# Recognition of the LSm1 strand surface by a nanobody

An exposed β-strand surface poses a mixed chemical problem. A partner must cover nonpolar side chains, satisfy the backbone groups it buries, and accommodate nearby charges. The surface here belonged to the U6 snRNA-associated Sm-like protein LSm1 from Hymenolepididae, and the binder was a nanobody. All structures and outcomes below came from computational prediction, not measurement.

Target sequence: MLSLGDVDPSLTNFPGSASLINDLGKRMLVKLRGHKCYIGYLRSIDQFGTILLSETCERIFVGEKYSDVRQGLIVIKGENIALIGEMVSSLQY

Starting nanobody: QVQLQESGGGLVQAGGSLRLSCAASGSTGSIIYMGWYRQAPGKEREQVAGILRGTSIYYADSVKGRFTISRDNDTVYLQMNSLKPEDTAVYYCAAVVRNPGDPGVGTDYWGQGTQVTVSS

Backbone model:
Amino acid sequence: MLSLGDVDPSLTNFPGSASLINDLGKRMLVKLRGHKCYIGYLRSIDQFGTILLSETCERIFVGEKYSDVRQGLIVIKGENIALIGEMVSSLQY
Amino acid sequence: QVQLQESGGGLVQAGGSLRLSCAASGSTGSIIYMGWYRQAPGKEREQVAGILRGTSIYYADSVKGRFTISRDNDTVYLQMNSLKPEDTAVYYCAAVVRNPGDPGVGTDYWGQGTQVTVSS
């Protein structure tokens, strides 16, 4: 059965810091204006939209497949974020 | 490259206070985050407090009102008041250093940890 809890990251705009405060502690997918994609737990945000992610991996796509490379703690400036949204564990095959 | 050295841990009775220090050395001009994490035996490491870009401060709910993080240059402090036995853990300092030319990738650095033991 498909979950109703799925969130499409492409619908997330570039909100101010107040909007992201509700996502503290959640596992987030973050796409940068380049091609890089990160997945990690949102641990902090500042008033300029800069974020701290923990237990972070970079997801590297090769065609339709991907590999995850562990990164640890990273900081991403808000001006470099193209897309940010919550990863939900309810996805099925 | 950055090295982090924690100090200030020890044994204290419940209700007491400790002040942890973490001194960063090396190429510290690009540090954009400093914070404290803790790990009790058999538990996952958790963020206790952190300072992002010197202006955004985070506290775990379990320590709000009791712990205060502050920063002076390349040293970060954690003032721990009203300590409880459940605060017993190894406390680690962490930093993230911004890489020039790659704003989405920093390098994290960790100290060796300092033990805090709170007895009842």

Residues are numbered sequentially along each chain, not by an antibody scheme. Every edit was to the nanobody, and each variant was compared with its parent, the best design up to that point.

## Y33W

Y33, in CDR1, lay against target L52 and L73. Our calculations indicated that Y33W was roughly neutral toward complex formation, and it was not kept. Tryptophan met the same leucines, suggesting that either aromatic ring could cover them.

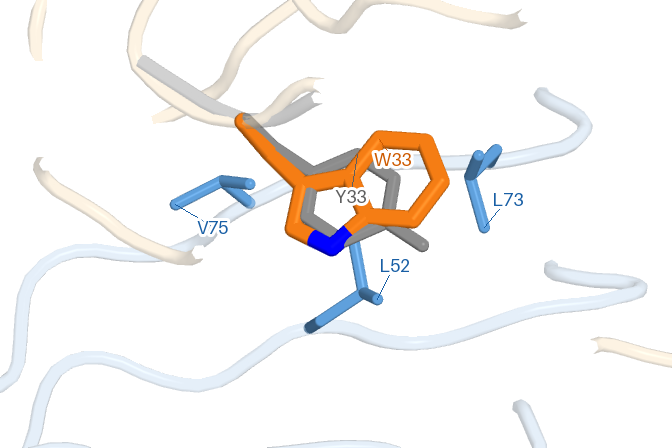
Y33W beside target L52, L73 and V75, with the old side chain gray, the new orange and target residues blue, as in all close-ups. Dashes in these pictures mark polar contacts in a single prediction; some don't hold up in repeat predictions, and the text doesn't count them.

## P103R and D108S

In CDR3, P103 grazed target K77 and N80, while D108 rested on target L73 and hydrogen-bonded to its backbone. Together the edits made for a worse predicted binder and were dropped. S108 preserved the L73 contacts, and R103 formed a backbone hydrogen bond with N80, so the contacts did not explain the loss.

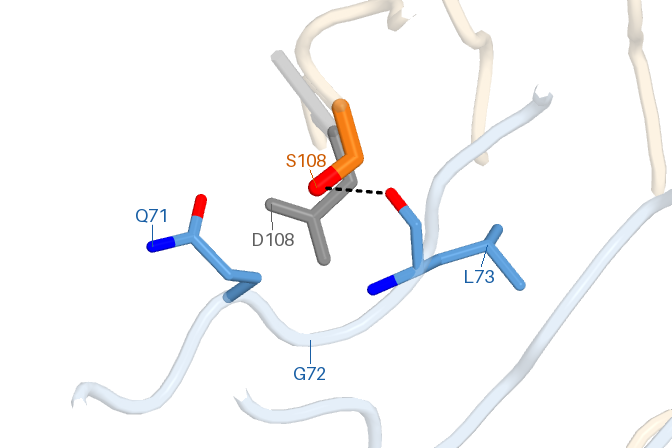
D108S beside target Q71, G72 and L73.

## Y33I, D102E, G104N and G106R

Y33 covered target L52 and L73. In CDR3, D102 formed a salt bridge with target K36, G104 brushed target V75 and I76, and G106 brushed target L73 and I74. The variant was expected to bind far less tightly than the parent and was discarded. No reliable complex emerged. Larger residues in place of the glycines may have crowded the strand, but no edit could be singled out.

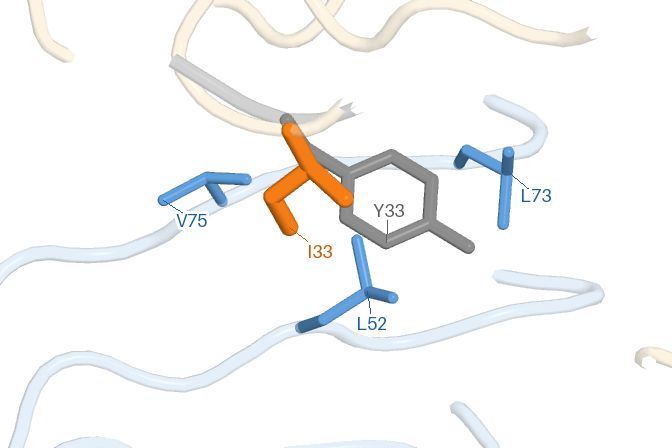
Y33I, superimposed on the parent's pose, beside target L52, L73 and V75.

## R53Y and A94L

R53, in CDR2, formed a salt bridge with target D46 and both packed against and hydrogen-bonded to target T50. A94, at the base of CDR3, only skimmed target L73. The predicted effect on binding was strongly negative, and neither edit was kept. The variant had no dependable pose, and added bulk at either position could have been responsible.

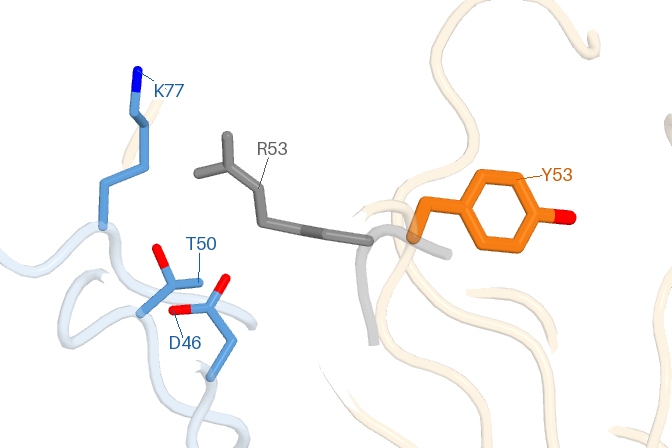
R53Y, superimposed on the parent's pose, beside target D46, T50 and K77.

## R53W

Here only the arginine facing target D46 and T50 changed. Our calculations indicated that R53W strongly disfavored complex formation, and it was rejected. The model could not place the variant with confidence. Tryptophan removed a charge and added a rigid ring, and this variant could not separate those effects.

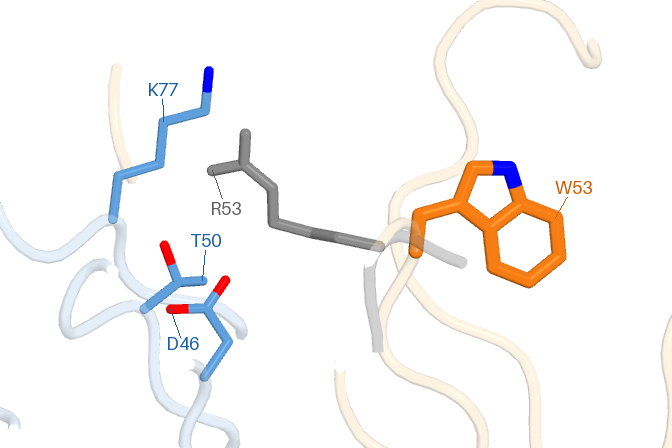
R53W beside target D46, T50 and K77.

## V105F

V105, in CDR3, leaned on target Y38. V105F made for a worse predicted binder, so valine stayed. Phenylalanine reached target I74 as well as Y38, but the large ring may have prevented the loop from seating comfortably.

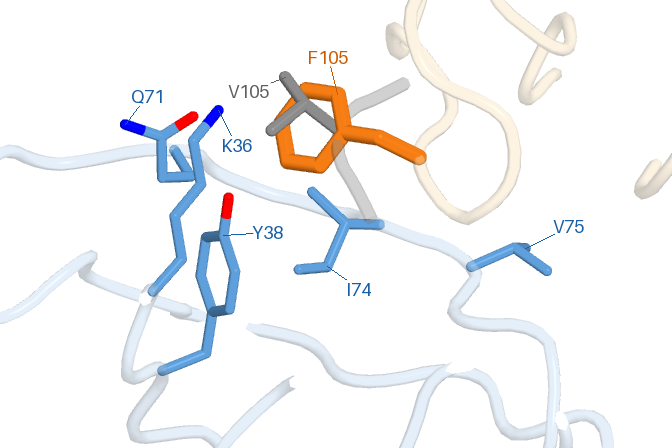
V105F beside target K36, Y38, Q71, I74 and V75.

## R53G and N99D

R53 engaged target D46 and T50, whereas N99, in CDR3, had no persistent partner. The variant was predicted to bind about as tightly as the parent and was not adopted. Neither new residue made a lasting target contact. Unless D99 compensated indirectly, the salt bridge was dispensable, suggesting that bulk rather than lost charge had hurt the aromatic replacements at 53.

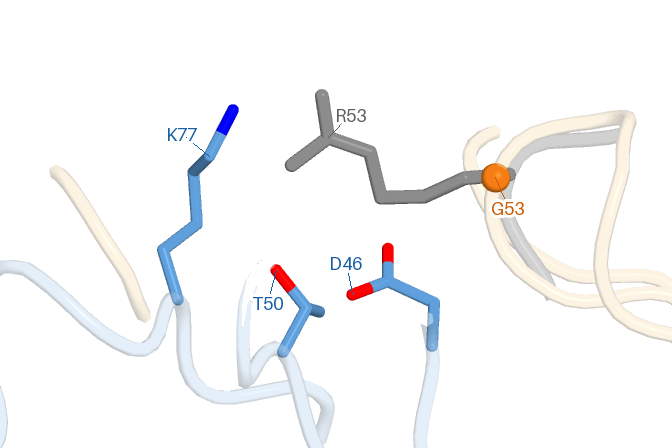
R53G beside target D46, T50 and K77.

## R53H, R98Q, D102Q and D108S

R53 and D102 paired with target D46 and K36, respectively, and D108 bonded to the target's L73 backbone. R98, in CDR3, lay against the like-charged target K77. The computed effect on binding was strongly negative, and the parent stood. No credible pose was found. A ring at 53 again accompanied a loss, although the other edits may have contributed.

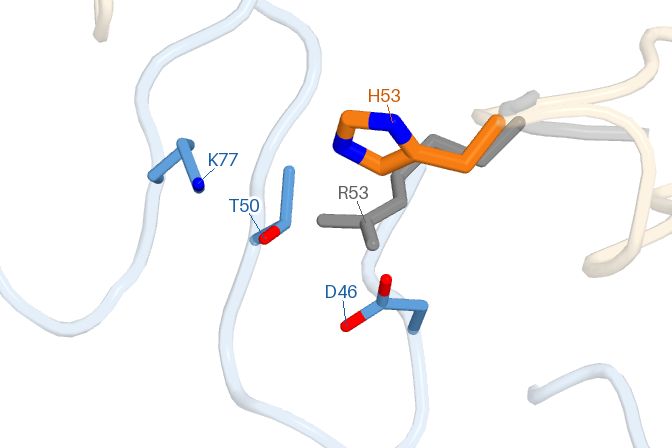
R53H beside target D46, T50 and K77.

## V96P

V96, in CDR3, sat against target L73, I74 and V75. Our calculations indicated that V96P heavily disfavored complex formation, and it was discarded. The docking became uncertain. Proline lacks an amide hydrogen and restricts the backbone, so it probably distorted the segment covering this nonpolar stretch.

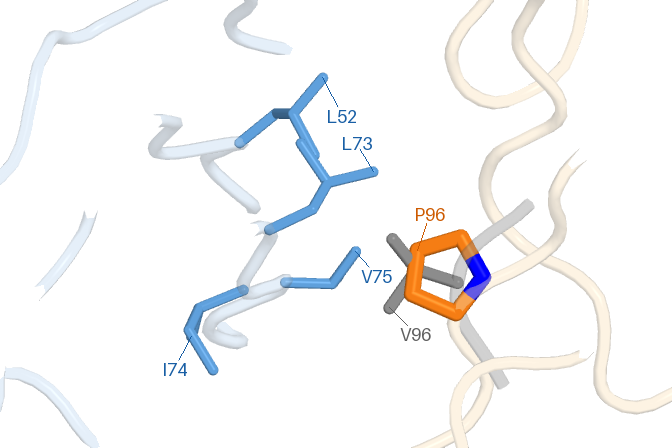
V96P beside target L52, L73, I74 and V75.

## G106D

G106 made only glancing contact with target L73 and I74. G106D made for a far worse predicted binder and was not retained. No well-defined complex resulted. Like the earlier variant containing G106R, this suggested that the position had little room for a charged side chain or needed glycine's backbone freedom.

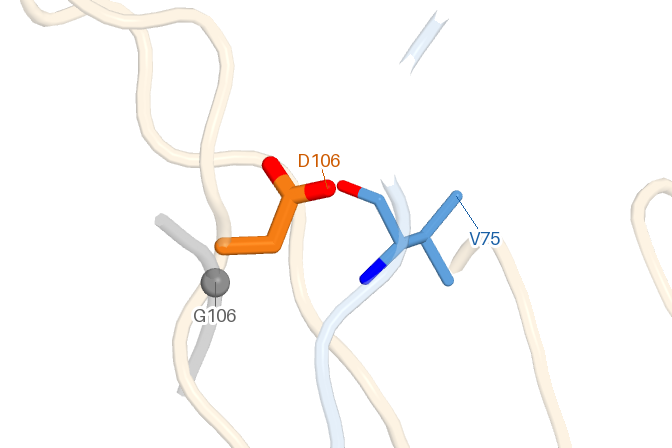
G106D beside target V75.

## T28L, Y58T, G104A and V105I

T28, in CDR1, had no stable target contact, and Y58, in CDR2, grazed target R43 and S44. G104 brushed target V75 and I76, and V105 rested on target Y38. The variant was predicted to bind more tightly and became the parent.

T58 hydrogen-bonded to target S44, while L28 still had no steady partner. A104 lightly touched target L32 and V75, and I105 lightly touched target I74, V75 and I76. A short hydroxyl side chain plausibly suited S44, and modest aliphatic growth the nonpolar strand, but the gain belonged to the edits as a group.

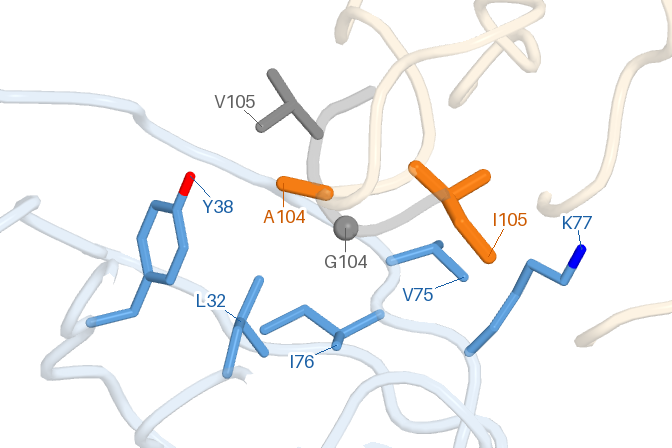
V105I and G104A, with the old binder superimposed on the new pose, beside target L32, Y38, V75, I76 and K77.

## S56T

In this parent, S56 of CDR2 packed against target D46 and hydrogen-bonded to the backbone of target I45. The predicted effect of S56T on binding was positive, and it was carried forward. T56 still met D46 but lacked the hydrogen bond, and binder L52 lost contact with target D46 and I51. These changes did not account for the gain, though the β-branched threonine may have steadied the loop.

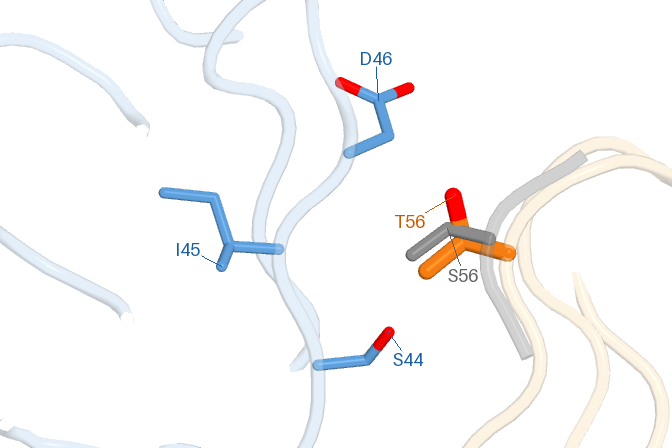
S56T beside target S44, I45 and D46.

## D108E

D108 still lay on target L73 and bonded to its backbone. Our calculations indicated that D108E was about neutral toward complex formation, so aspartate remained. Glutamate kept those contacts, reached target G72 and formed a salt bridge with target R70. The cost of desolvating and ordering the longer side chain may have offset the new pairing.

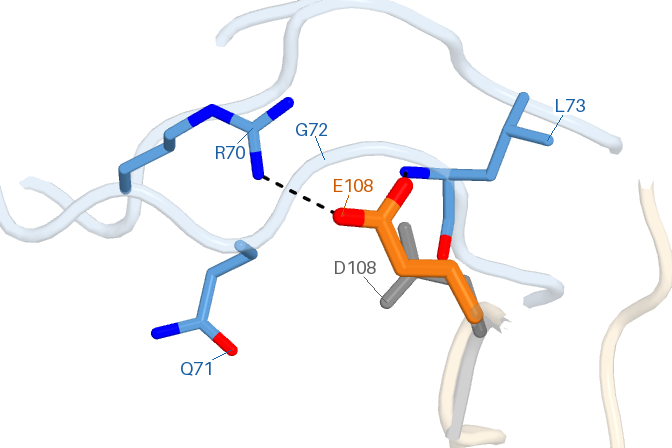
D108E beside target R70, Q71, G72 and L73.

## L52Q, R53K, T58V and V96Q

Binder L52, in CDR2, covered target S44, I45, T50 and V75. R53 engaged target D46 and T50, T58 bonded to target S44, and V96 met target L73 and V75. The edits made for a much worse predicted binder and were dropped. No trustworthy pose emerged. Placing polar amides at nonpolar contacts and removing the T58 hydroxyl were plausible causes, though neither was isolated.

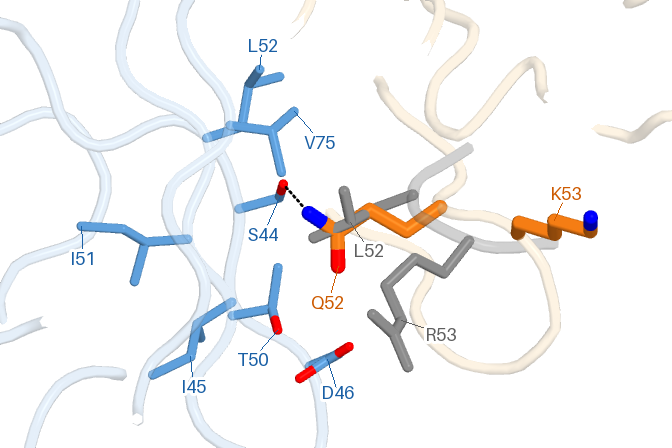
L52Q and R53K beside target S44, I45, D46, T50, I51, L52 and V75.

## I32L

I32, in CDR1, packed against target V75. Taken alone, I32L was expected to bind about as tightly as the parent, which remained unchanged. Leucine made the same contact, so the branching pattern apparently mattered little.

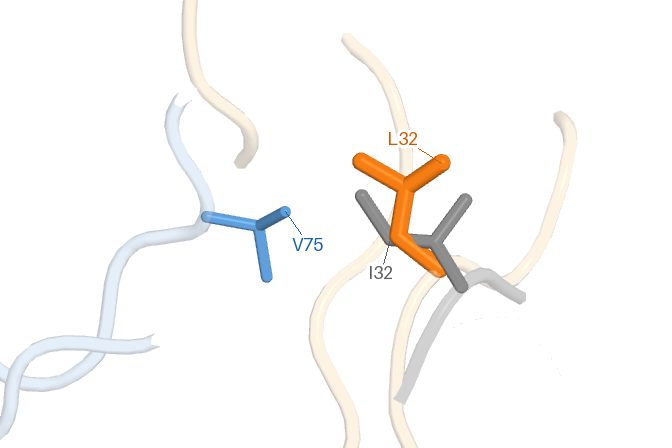
I32L beside target V75.

## I32L and R98E

I32 touched target V75, and R98 still held a positive charge near target K77. The computed effect on binding was positive, and both edits were kept.

Binder L32 stayed on V75, while E98 formed a salt bridge with K77. D102 regained its pairing with target K36, and target I74 exchanged contact with I105 for contact with V96. Since I32L alone had been neutral, the gain most likely came from turning repulsion into attraction at 98.

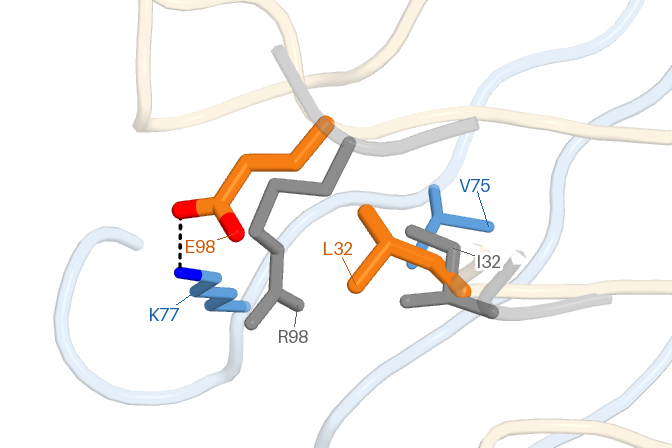
I32L and R98E beside target V75 and K77.

## The resulting complex

This last variant was the best overall, carrying T28L, I32L, S56T, Y58T, R98E, G104A and V105I. It was predicted to bind far better than the starting nanobody, although confidence in its modelled interface was only moderate.

Final nanobody: QVQLQESGGGLVQAGGSLRLSCAASGSLGSILYMGWYRQAPGKEREQVAGILRGTTITYADSVKGRFTISRDNDTVYLQMNSLKPEDTAVYYCAAVVENPGDPAIGTDYWGQGTQVTVSS

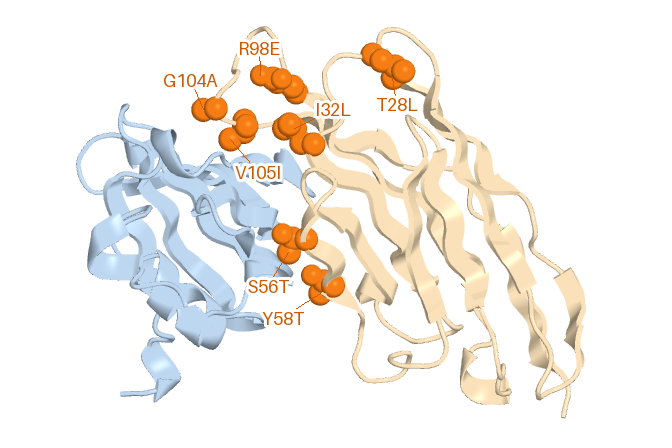
The whole final complex, with the target pale blue, the binder pale orange and side chains that differ from the start as orange spheres.

## What the target asks of a binder

The predictions favored nonpolar cover for the target strand from L73 to I76. Binder L32, L52 and V96 met V75, while an aromatic residue at 33 and framework Y37 and W110 met L73. Binder I105 lay on target Y38 and I76. Hydrogen bonds complemented this packing: D108 reached the target's L73 backbone, and the backbones of G106 and A104 paired with those of target V75 and K77.

Around that core, the models favored acidic residues at binder positions 98 and 102, facing target K77 and K36, and threonines at 56 and 58, beside target D46 and S44. Salt bridges to target D46 and R70 appeared optional.

The predictions argued against a positive charge at binder position 98, bulky rings at 53 or 105, proline at 96 and a charged replacement for G106. Less certainly, they also disfavored polar residues at 52 and 96.